Reading a minibinder's interface with CheW

The target is the chemotaxis protein CheW from Mesobacillus foraminis: MSETSKAVIFQAGNEEFALPIFNVISIEKTEEITPVPQMPDFFMGVVKVRDHLIPAIDSEAILYQRRLQPDNQTRMIVLDADGISFGVVVKAATEIMEIPAESIHRPELAAFHKIDYLKGIATLSDRMVIILDPGRMIESLEGIKEVKAVIEGGTR

The starting design is a 67-residue minibinder: QKLSAAQIRRLAERARRFGERFLREAIELARRAGGSGSPRASRTIELKIAIAILYYEVYLYLLRQNQ

Co-folded model of the target and the binder:
């Protein structure tokens, strides 16, 4: 069996993105998000998922520098990043699919070392999906430490 | 399973178009930010350029598959 990995496919802007399934805890309908003032623009607020408060992160802000406008297709992908859960709010989370390793074109140019969470593009029949490392993506966000501090409830 | 020559051509054309769109968006964002763009705007500009370059790499790769 050729090497493949499962990924959650989500939409932001006019593009499809893939997150490796092993980072994904769940995919939720968007719950009511409680805003927190004086926080980075990608931080939509806090939301309760199964007795835990987690930060809701705006995928449109991260990828397109604009605010996501929620609707009935909006989903929150709950991710584990270094032992902390984050909810990435996306335009749609359409499917889980197998991505063959041979379908992936990985970055080759040195400029990509700054954007180390951009892992490649998979070419799948009639589609192209941009593959992201969610842990590295979240850790790269300016202000993420401030967000973590609010959520963890601990100051240490 | 394996992509046909026609599928590869269509994907290559789409990769080129998507790369051009991301580059155009990066330029527009840079113009709106002016000479003193915020760190977040700069990060987004860098990301869009990186994605544009990656689509261009995919375009060249797919052209070679059709030879």
């Amino acid at each position: 069996m050729s090497e493949t990995s499962k990924a959650v496919i989500f939409q932001a802007g006019n593009e499809e993105f893939a997150l490796p399934i092993f980072n994904v805890i769940s995919i939720e309908k968007t719950e009511e998000i409680t805003p927190v003032p004086q926080m980075p623009d990608f931080f939509m607020g806090v939301v309760k998922v199964r007795d835990h408060l987690i930060p809701a992160i705006d995928s449109e802000a991260i990828l397109y520098q604009r605010r996501l406008q929620p609707d009935n297709q909006t989903r929150m992908i709950v991710l584990d990043a270094d032992g902390i859960s984050f909810g990435v709010v996306v335009k749609a989370a359409t499917e889980i699919m197998e991505i063959p390793a041979e379908s992936i074109h990985r970055p080759e140019l040195a400029a990509f070392h700054k954007i180390d969470y951009l892992k490649g593009i998979a070419t799948l029949s009639d589609r192209m999906v941009i593959i992201l490392d969610p842990g590295r993506m979240i850790e790269s966000l300016e202000g993420i430490k401030e967000v973590k501090a609010v959520i963890e409830g601990g100051t240490r | 399973q394996k992509l046909s020559a026609a599928q590869i051509r269509r994907l290559a054309e789409r990769a080129r178009r998507f790369g051009e769109r991301f580059l155009r968006e990066a330029i527009e964002l840079a113009r709106r930010a002016g000479g003193s763009g915020s760190p977040r705007a700069s990060r987004t500009i860098e990301l869009k350029i990186a994605i544009a370059i990656l689509y261009y790499e995919v375009y060249l790769y797919l052209l070679r598959q059709n030879q």

The site combines a hydrophobic patch on the target, including Leu63, Leu118, Ile121, Met128 and Ile130, with polar neighbors such as Glu15 and the loop-rich stretch from His105 to Ile115. The binder lays its second helix across this surface, while its first helix reaches target Asp126, Met128 and Tyr64. All structures here are computed, and every effect on binding is a prediction drawn from them, not a measurement. Each round mutates the incumbent, the best binder design so far.

Relative to the starting design, is E25V/L47I predicted to bind more tightly or more loosely? Much more loosely. Binder Leu47 rests against target Leu63 and Tyr117, whereas isoleucine trades Leu63 for Ile115. Val25 gives up a faint contact with target Tyr64, and the hydrogen bond from binder Tyr55 to target Glu15 disappears. Both new side chains branch close to the backbone, which may sit poorly in these helices.

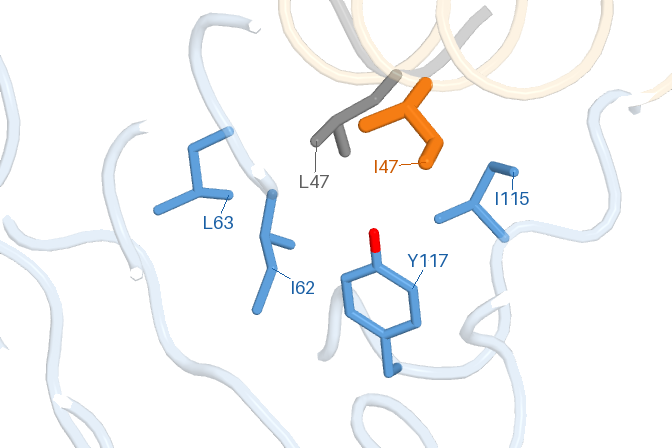
L47I beside target Leu63, Ile115 and Tyr117, with the old side chain in gray, the new one in orange and target residues in blue. These views use one predicted model apiece and draw its polar contacts as dashes; some don't hold up in repeat predictions, and the text doesn't count them.

Does A15I/L29Y impair predicted binding? Yes, severely, and the binder can no longer be placed with confidence. Binder Ala15 lies against target Met128, while Leu29 only grazes target Gln65. Isoleucine may be too large for the alanine's space, but without a reliable complex that remains a guess.

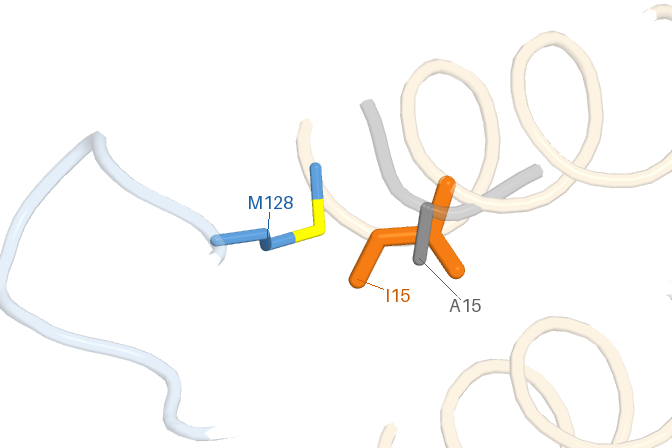
A15I next to target Met128.

Is R14G/A15L expected to make the binder stickier? No, far less sticky, again with no trustworthy binding position. Glycine removes the side chain with which binder Arg14 hydrogen-bonds to the backbone of target Asp126, and it tends to weaken helices. Leucine adds bulk facing target Met128. Either could be responsible.

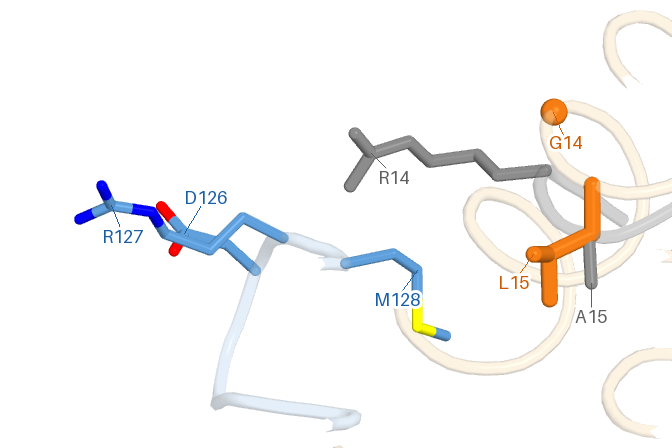
R14G/A15L near target Asp126, Arg127 and Met128.

Is R40I/A50R a tighter or a looser binder in the model? A much looser one. Binder Arg40 forms a salt bridge with target Asp41, which isoleucine cannot do, and Ile40 meets target Gln65 instead. Binder Ala50 nestles against target Phe112 and Ile115, but arginine only skims them. A long, charged side chain seems ill suited to that hydrophobic spot.

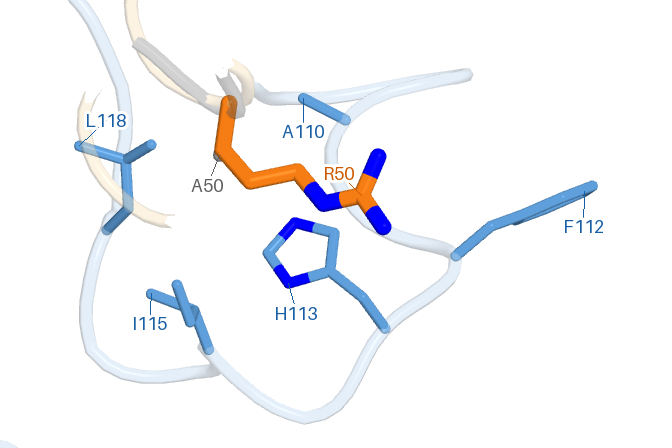
A50R among target Phe112, His113, Ile115 and Leu118.

Does F18M/R43E impair predicted binding? No, it improves it, and both mutations are carried forward. Binder residue 18 shifts from target Met128 to Glu15, while binder Arg14 gains contact with Met128 and Arg21 loses its salt bridge to Glu15. Binder Arg43 bonds to the backbone of target Ser140; Glu43 bonds to the backbone of Glu142 and rests against that residue. The new bond may offset the closeness of two negative charges, though neither mutation can be credited alone.

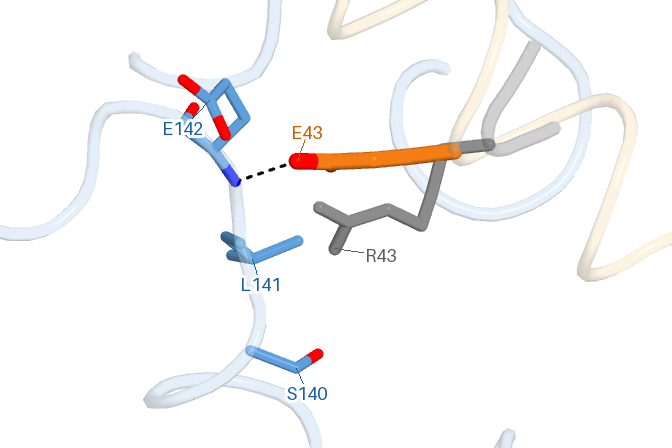
R43E alongside target Ser140, Leu141 and Glu142.

Should R40S/K48R make the binder stickier? No, it is predicted to be less sticky. In the incumbent, Arg40 pairs with target Asp41, touches Phe42 and bonds to the backbone of Ala61. Serine replaces all this with a hydrogen bond to target Gln65. Binder Arg48 keeps the lysine's contact with target Tyr64 and adds a bond to the Leu63 backbone, so the loss of Arg40 is the likelier cause.

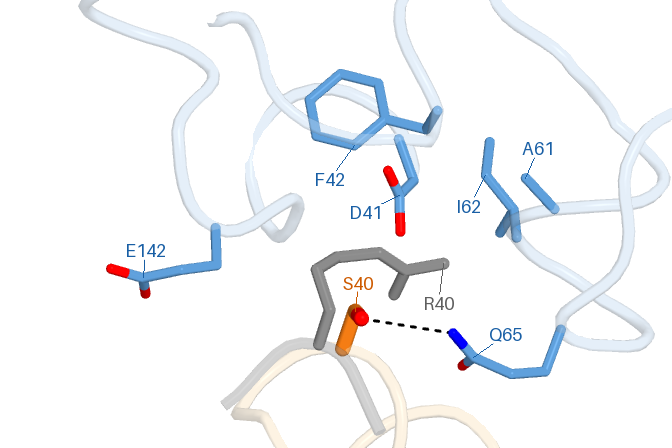
R40S with target Asp41, Phe42, Ala61 and Gln65.

Compared with the incumbent, is L29H/E43I computed to be tighter or looser? Looser. Binder His29 keeps the leucine's contact with target Gln65 and adds a hydrogen bond. Ile43, however, has no polar group for the backbone of target Glu142 and makes no lasting contact. Binder Arg40 also loses its salt bridge, suggesting that this whole end of the helix is less securely held.

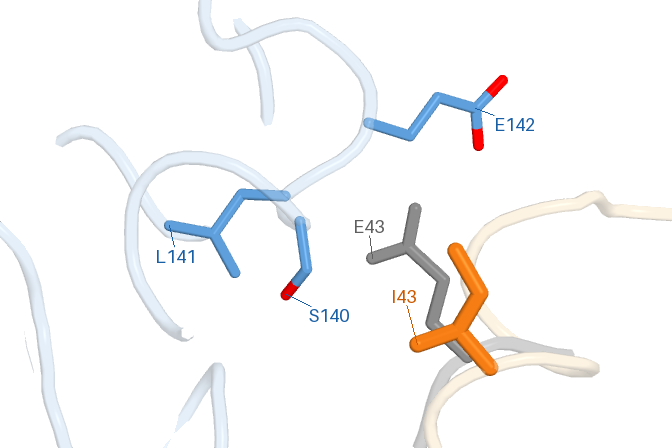
E43I near target Ser140, Leu141 and Glu142.

Does L11P/E57R impair modelled binding? Yes, greatly. Binder Glu57 hydrogen-bonds to target His105 and to the backbone of Glu108, Leu109 and Ala110. A carboxylate can accept bonds from several backbone NH groups, whereas arginine is a donor and finds only the backbone of target Arg106. Binder Pro11 also loses most of the leucine's contact with target Asp126 and Met128, and may distort the first helix.

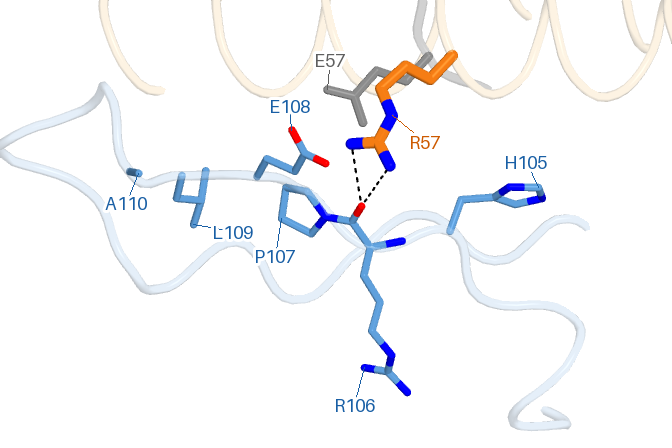
E57R beside the target segment from His105 to Ala110.

Is A41E/K48Q predicted to make the binder stickier? Yes, and both mutations join F18M/R43E in the incumbent. Binder Ala41 hardly reaches target Gln65, while the longer glutamate lies against it. Gln48 exchanges the lysine's contact with target Tyr64 for a hydrogen bond to the Leu63 backbone. A neutral amide plausibly suits this edge of the hydrophobic patch, but Arg48 bonds to the same backbone in a losing design, so that bond is no guarantee.

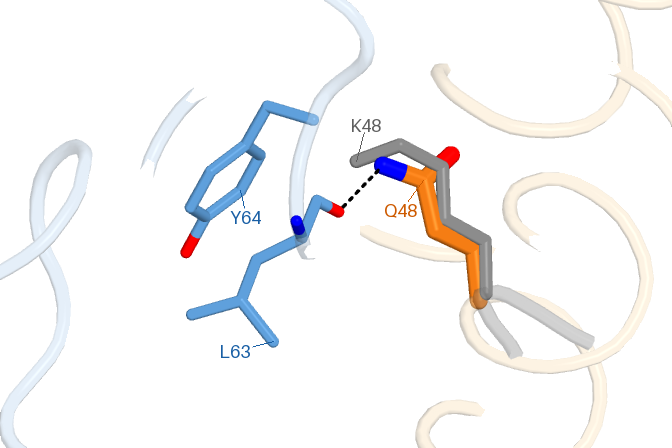
K48Q next to target Leu63 and Tyr64.

Does the model make T44S/E46M a tighter or a looser binder than the incumbent? A looser one. Binder Thr44 bonds to the backbone of target Ile62 and touches Tyr64 and Gln65, while serine, lacking the methyl group, engages only Gln65. Binder Met46 rests against target Lys114 and Ile115 but forfeits the glutamate's hydrogen bond to His113. The new contacts apparently do not repay the lost ones.

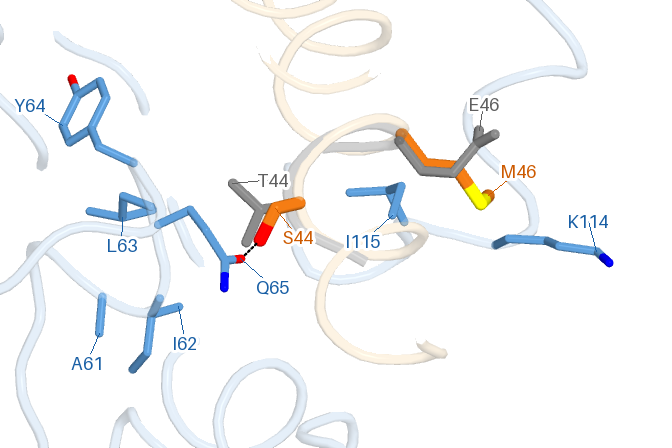
T44S/E46M with target Ile62, Tyr64, Gln65, Lys114 and Ile115.

Is E43S/L54F expected to impair binding? Yes, by a wide margin. Binder Leu54 sits among target Pro107, Leu118, Gly120 and Ile121. Phenylalanine leaves Leu118 and extends toward His105 and Arg106, suggesting that the rigid ring fits the pocket differently. Binder Ser43, polar but short, loses the bond to target Glu142, so the damage may be shared.

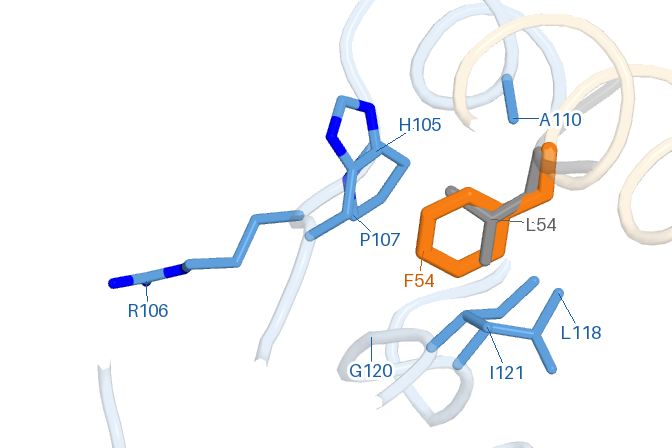
L54F among target His105, Arg106, Pro107, Leu118, Gly120 and Ile121.

Does A15W/L54V make the binder stickier in the model? No, far less sticky, and no dependable complex emerges. Tryptophan puts a very large ring where binder Ala15 meets target Met128, and valine may be too short to fill the Leu54 pocket. Isoleucine, leucine and tryptophan at position 15 all accompany an uncertain placement, which points to limited room, though each comes with another mutation.

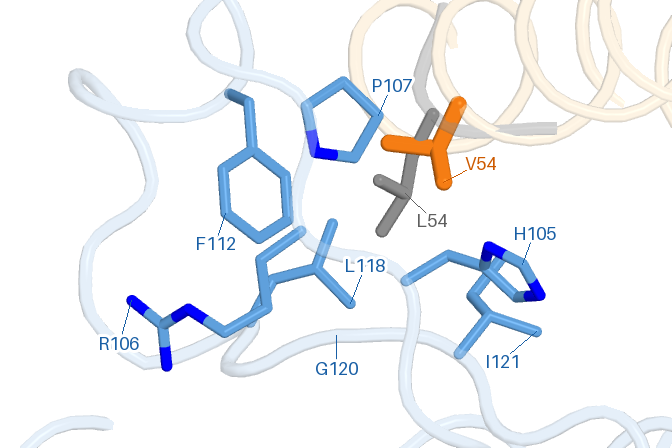
L54V with target Pro107, Leu118, Gly120 and Ile121.

Relative to the incumbent, is P39Y/E57I predicted to be tighter or looser? Looser. Binder Tyr39 touches target Glu142, as the proline does. Binder Ile57 lies against target Pro107 and Leu109 but makes none of the glutamate's hydrogen bonds. Together with the arginine result, this suggests that the target segment prefers a hydrogen-bond acceptor, even with its own Glu108 nearby.

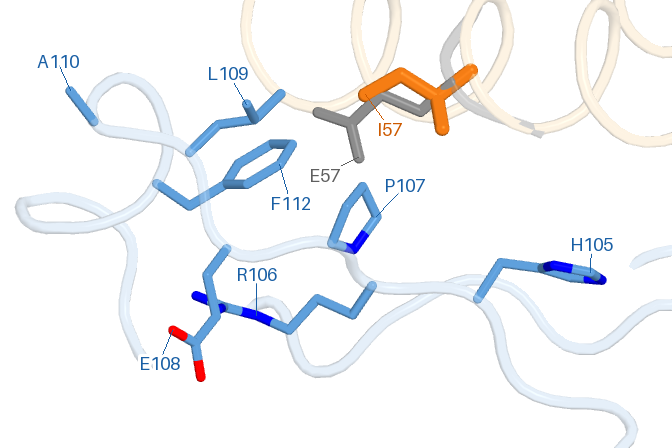
E57I near target His105, Pro107, Glu108 and Leu109.

Does R10K/F22L impair computed binding? No, it is left about intact, and the incumbent stays. Neither arginine nor lysine at binder position 10 holds a steady contact. Binder Phe22 touches target Glu15, Tyr64 and Ile130, while leucine only brushes the first two. Binder Leu11 gains contact with target Thr123 and Met128, which might compensate, or the ring may simply contribute little.

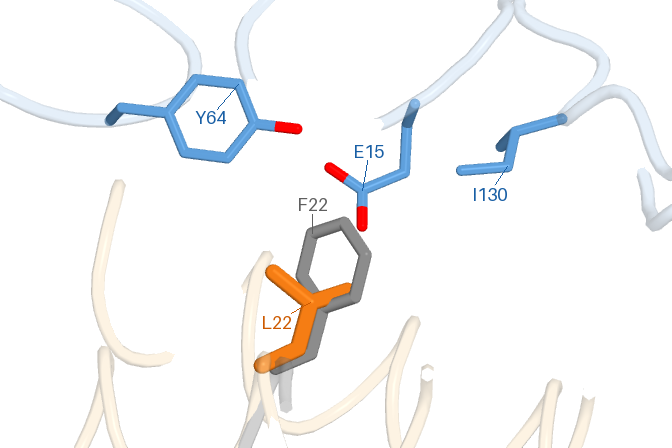
F22L beside target Glu15, Tyr64 and Ile130.

Would R21D/I53T make the binder stickier? No, it is predicted to be about equally sticky, so the incumbent is kept. Binder Arg21 only just reaches target Asn14, so aspartate has little to lose by making no contact. Binder Thr53 retains the isoleucine's contacts with target Leu109 and Ala110 and drops His113. Threonine's similar branching may be enough here.

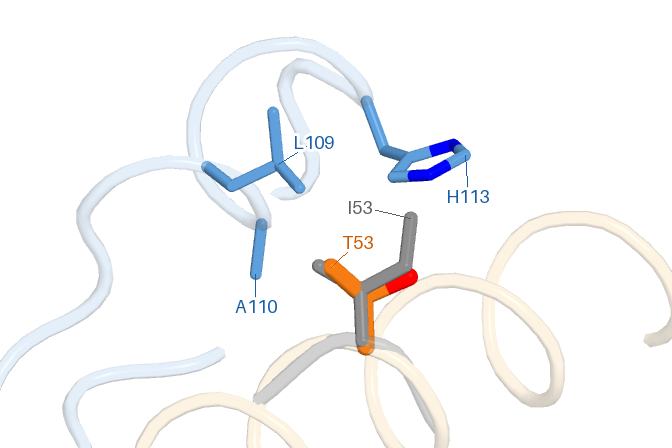
I53T with target Leu109, Ala110 and His113.

Is E25P/A50L modelled as a tighter or a looser binder than the incumbent? Much looser. Binder Ala50 now sits against target His113 and Ile115, whereas leucine meets Ala111, Phe112 and Ile115. Binder Glu46 loses its bond to His113, and Ile53 parts from target Leu109 and Ala110, as if the added bulk rearranges that segment. Pro25 loses only a faint contact with target Tyr64 but probably strains the first helix.

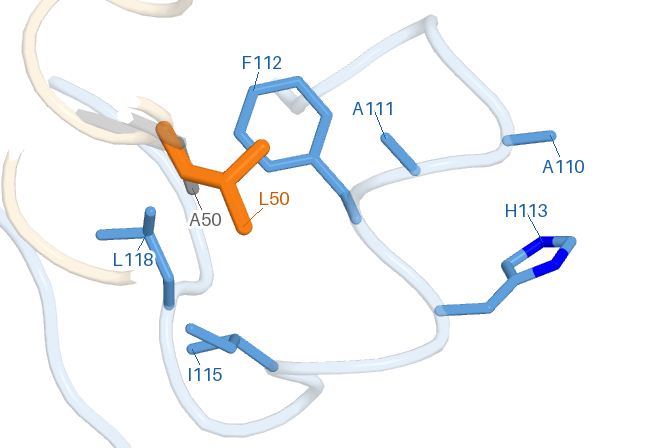
A50L among target Ala111, Phe112, His113 and Ile115.

The best design overall carries F18M/A41E/R43E/K48Q. It is predicted to bind better than the start, and its interface is modelled with confidence: QKLSAAQIRRLAERARRMGERFLREAIELARRAGGSGSPRESETIELQIAIAILYYEVYLYLLRQNQ

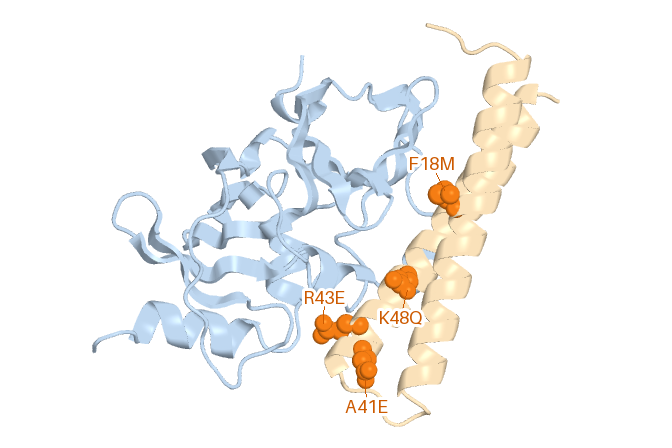
The final complex, with the target in pale blue, the binder in pale orange and the side chains that differ from the start as orange spheres.

What does this target want from a binder? Since every round pairs two mutations, the preferences at single positions are inferences. The predictions favor a hydrophobic face on the second helix, with leucine at 47 against target Leu63 and Tyr117 and leucine at 54 between Pro107, Leu118 and Ile121. Binder Ile51, Tyr55 and Val58 complete that face but are never varied. Alanine is favored at binder positions 15 and 50, where the target appears to leave little room.

Around this core, the predictions favor polar side chains that reach the target's backbone: binder Glu57 at Glu108 to Ala110, Glu43 at Glu142, Thr44 at Ile62, Gln48 at Leu63, and Arg40 at Ala61, with its salt bridge to Asp41. Binder Met18 and Glu41 belong to the improving pairs, while positions 10, 21, 22 and 53 tolerate the replacements tried.

The models argue against bulk at binder positions 15 and 50, reshaping the leucines at 47 and 54, giving up the hydrogen bonds at 40, 43 and 57, and placing proline or glycine within the first helix. They also counsel care with Glu25, since both variants that replace it fare much worse, although its slight contact does not explain why.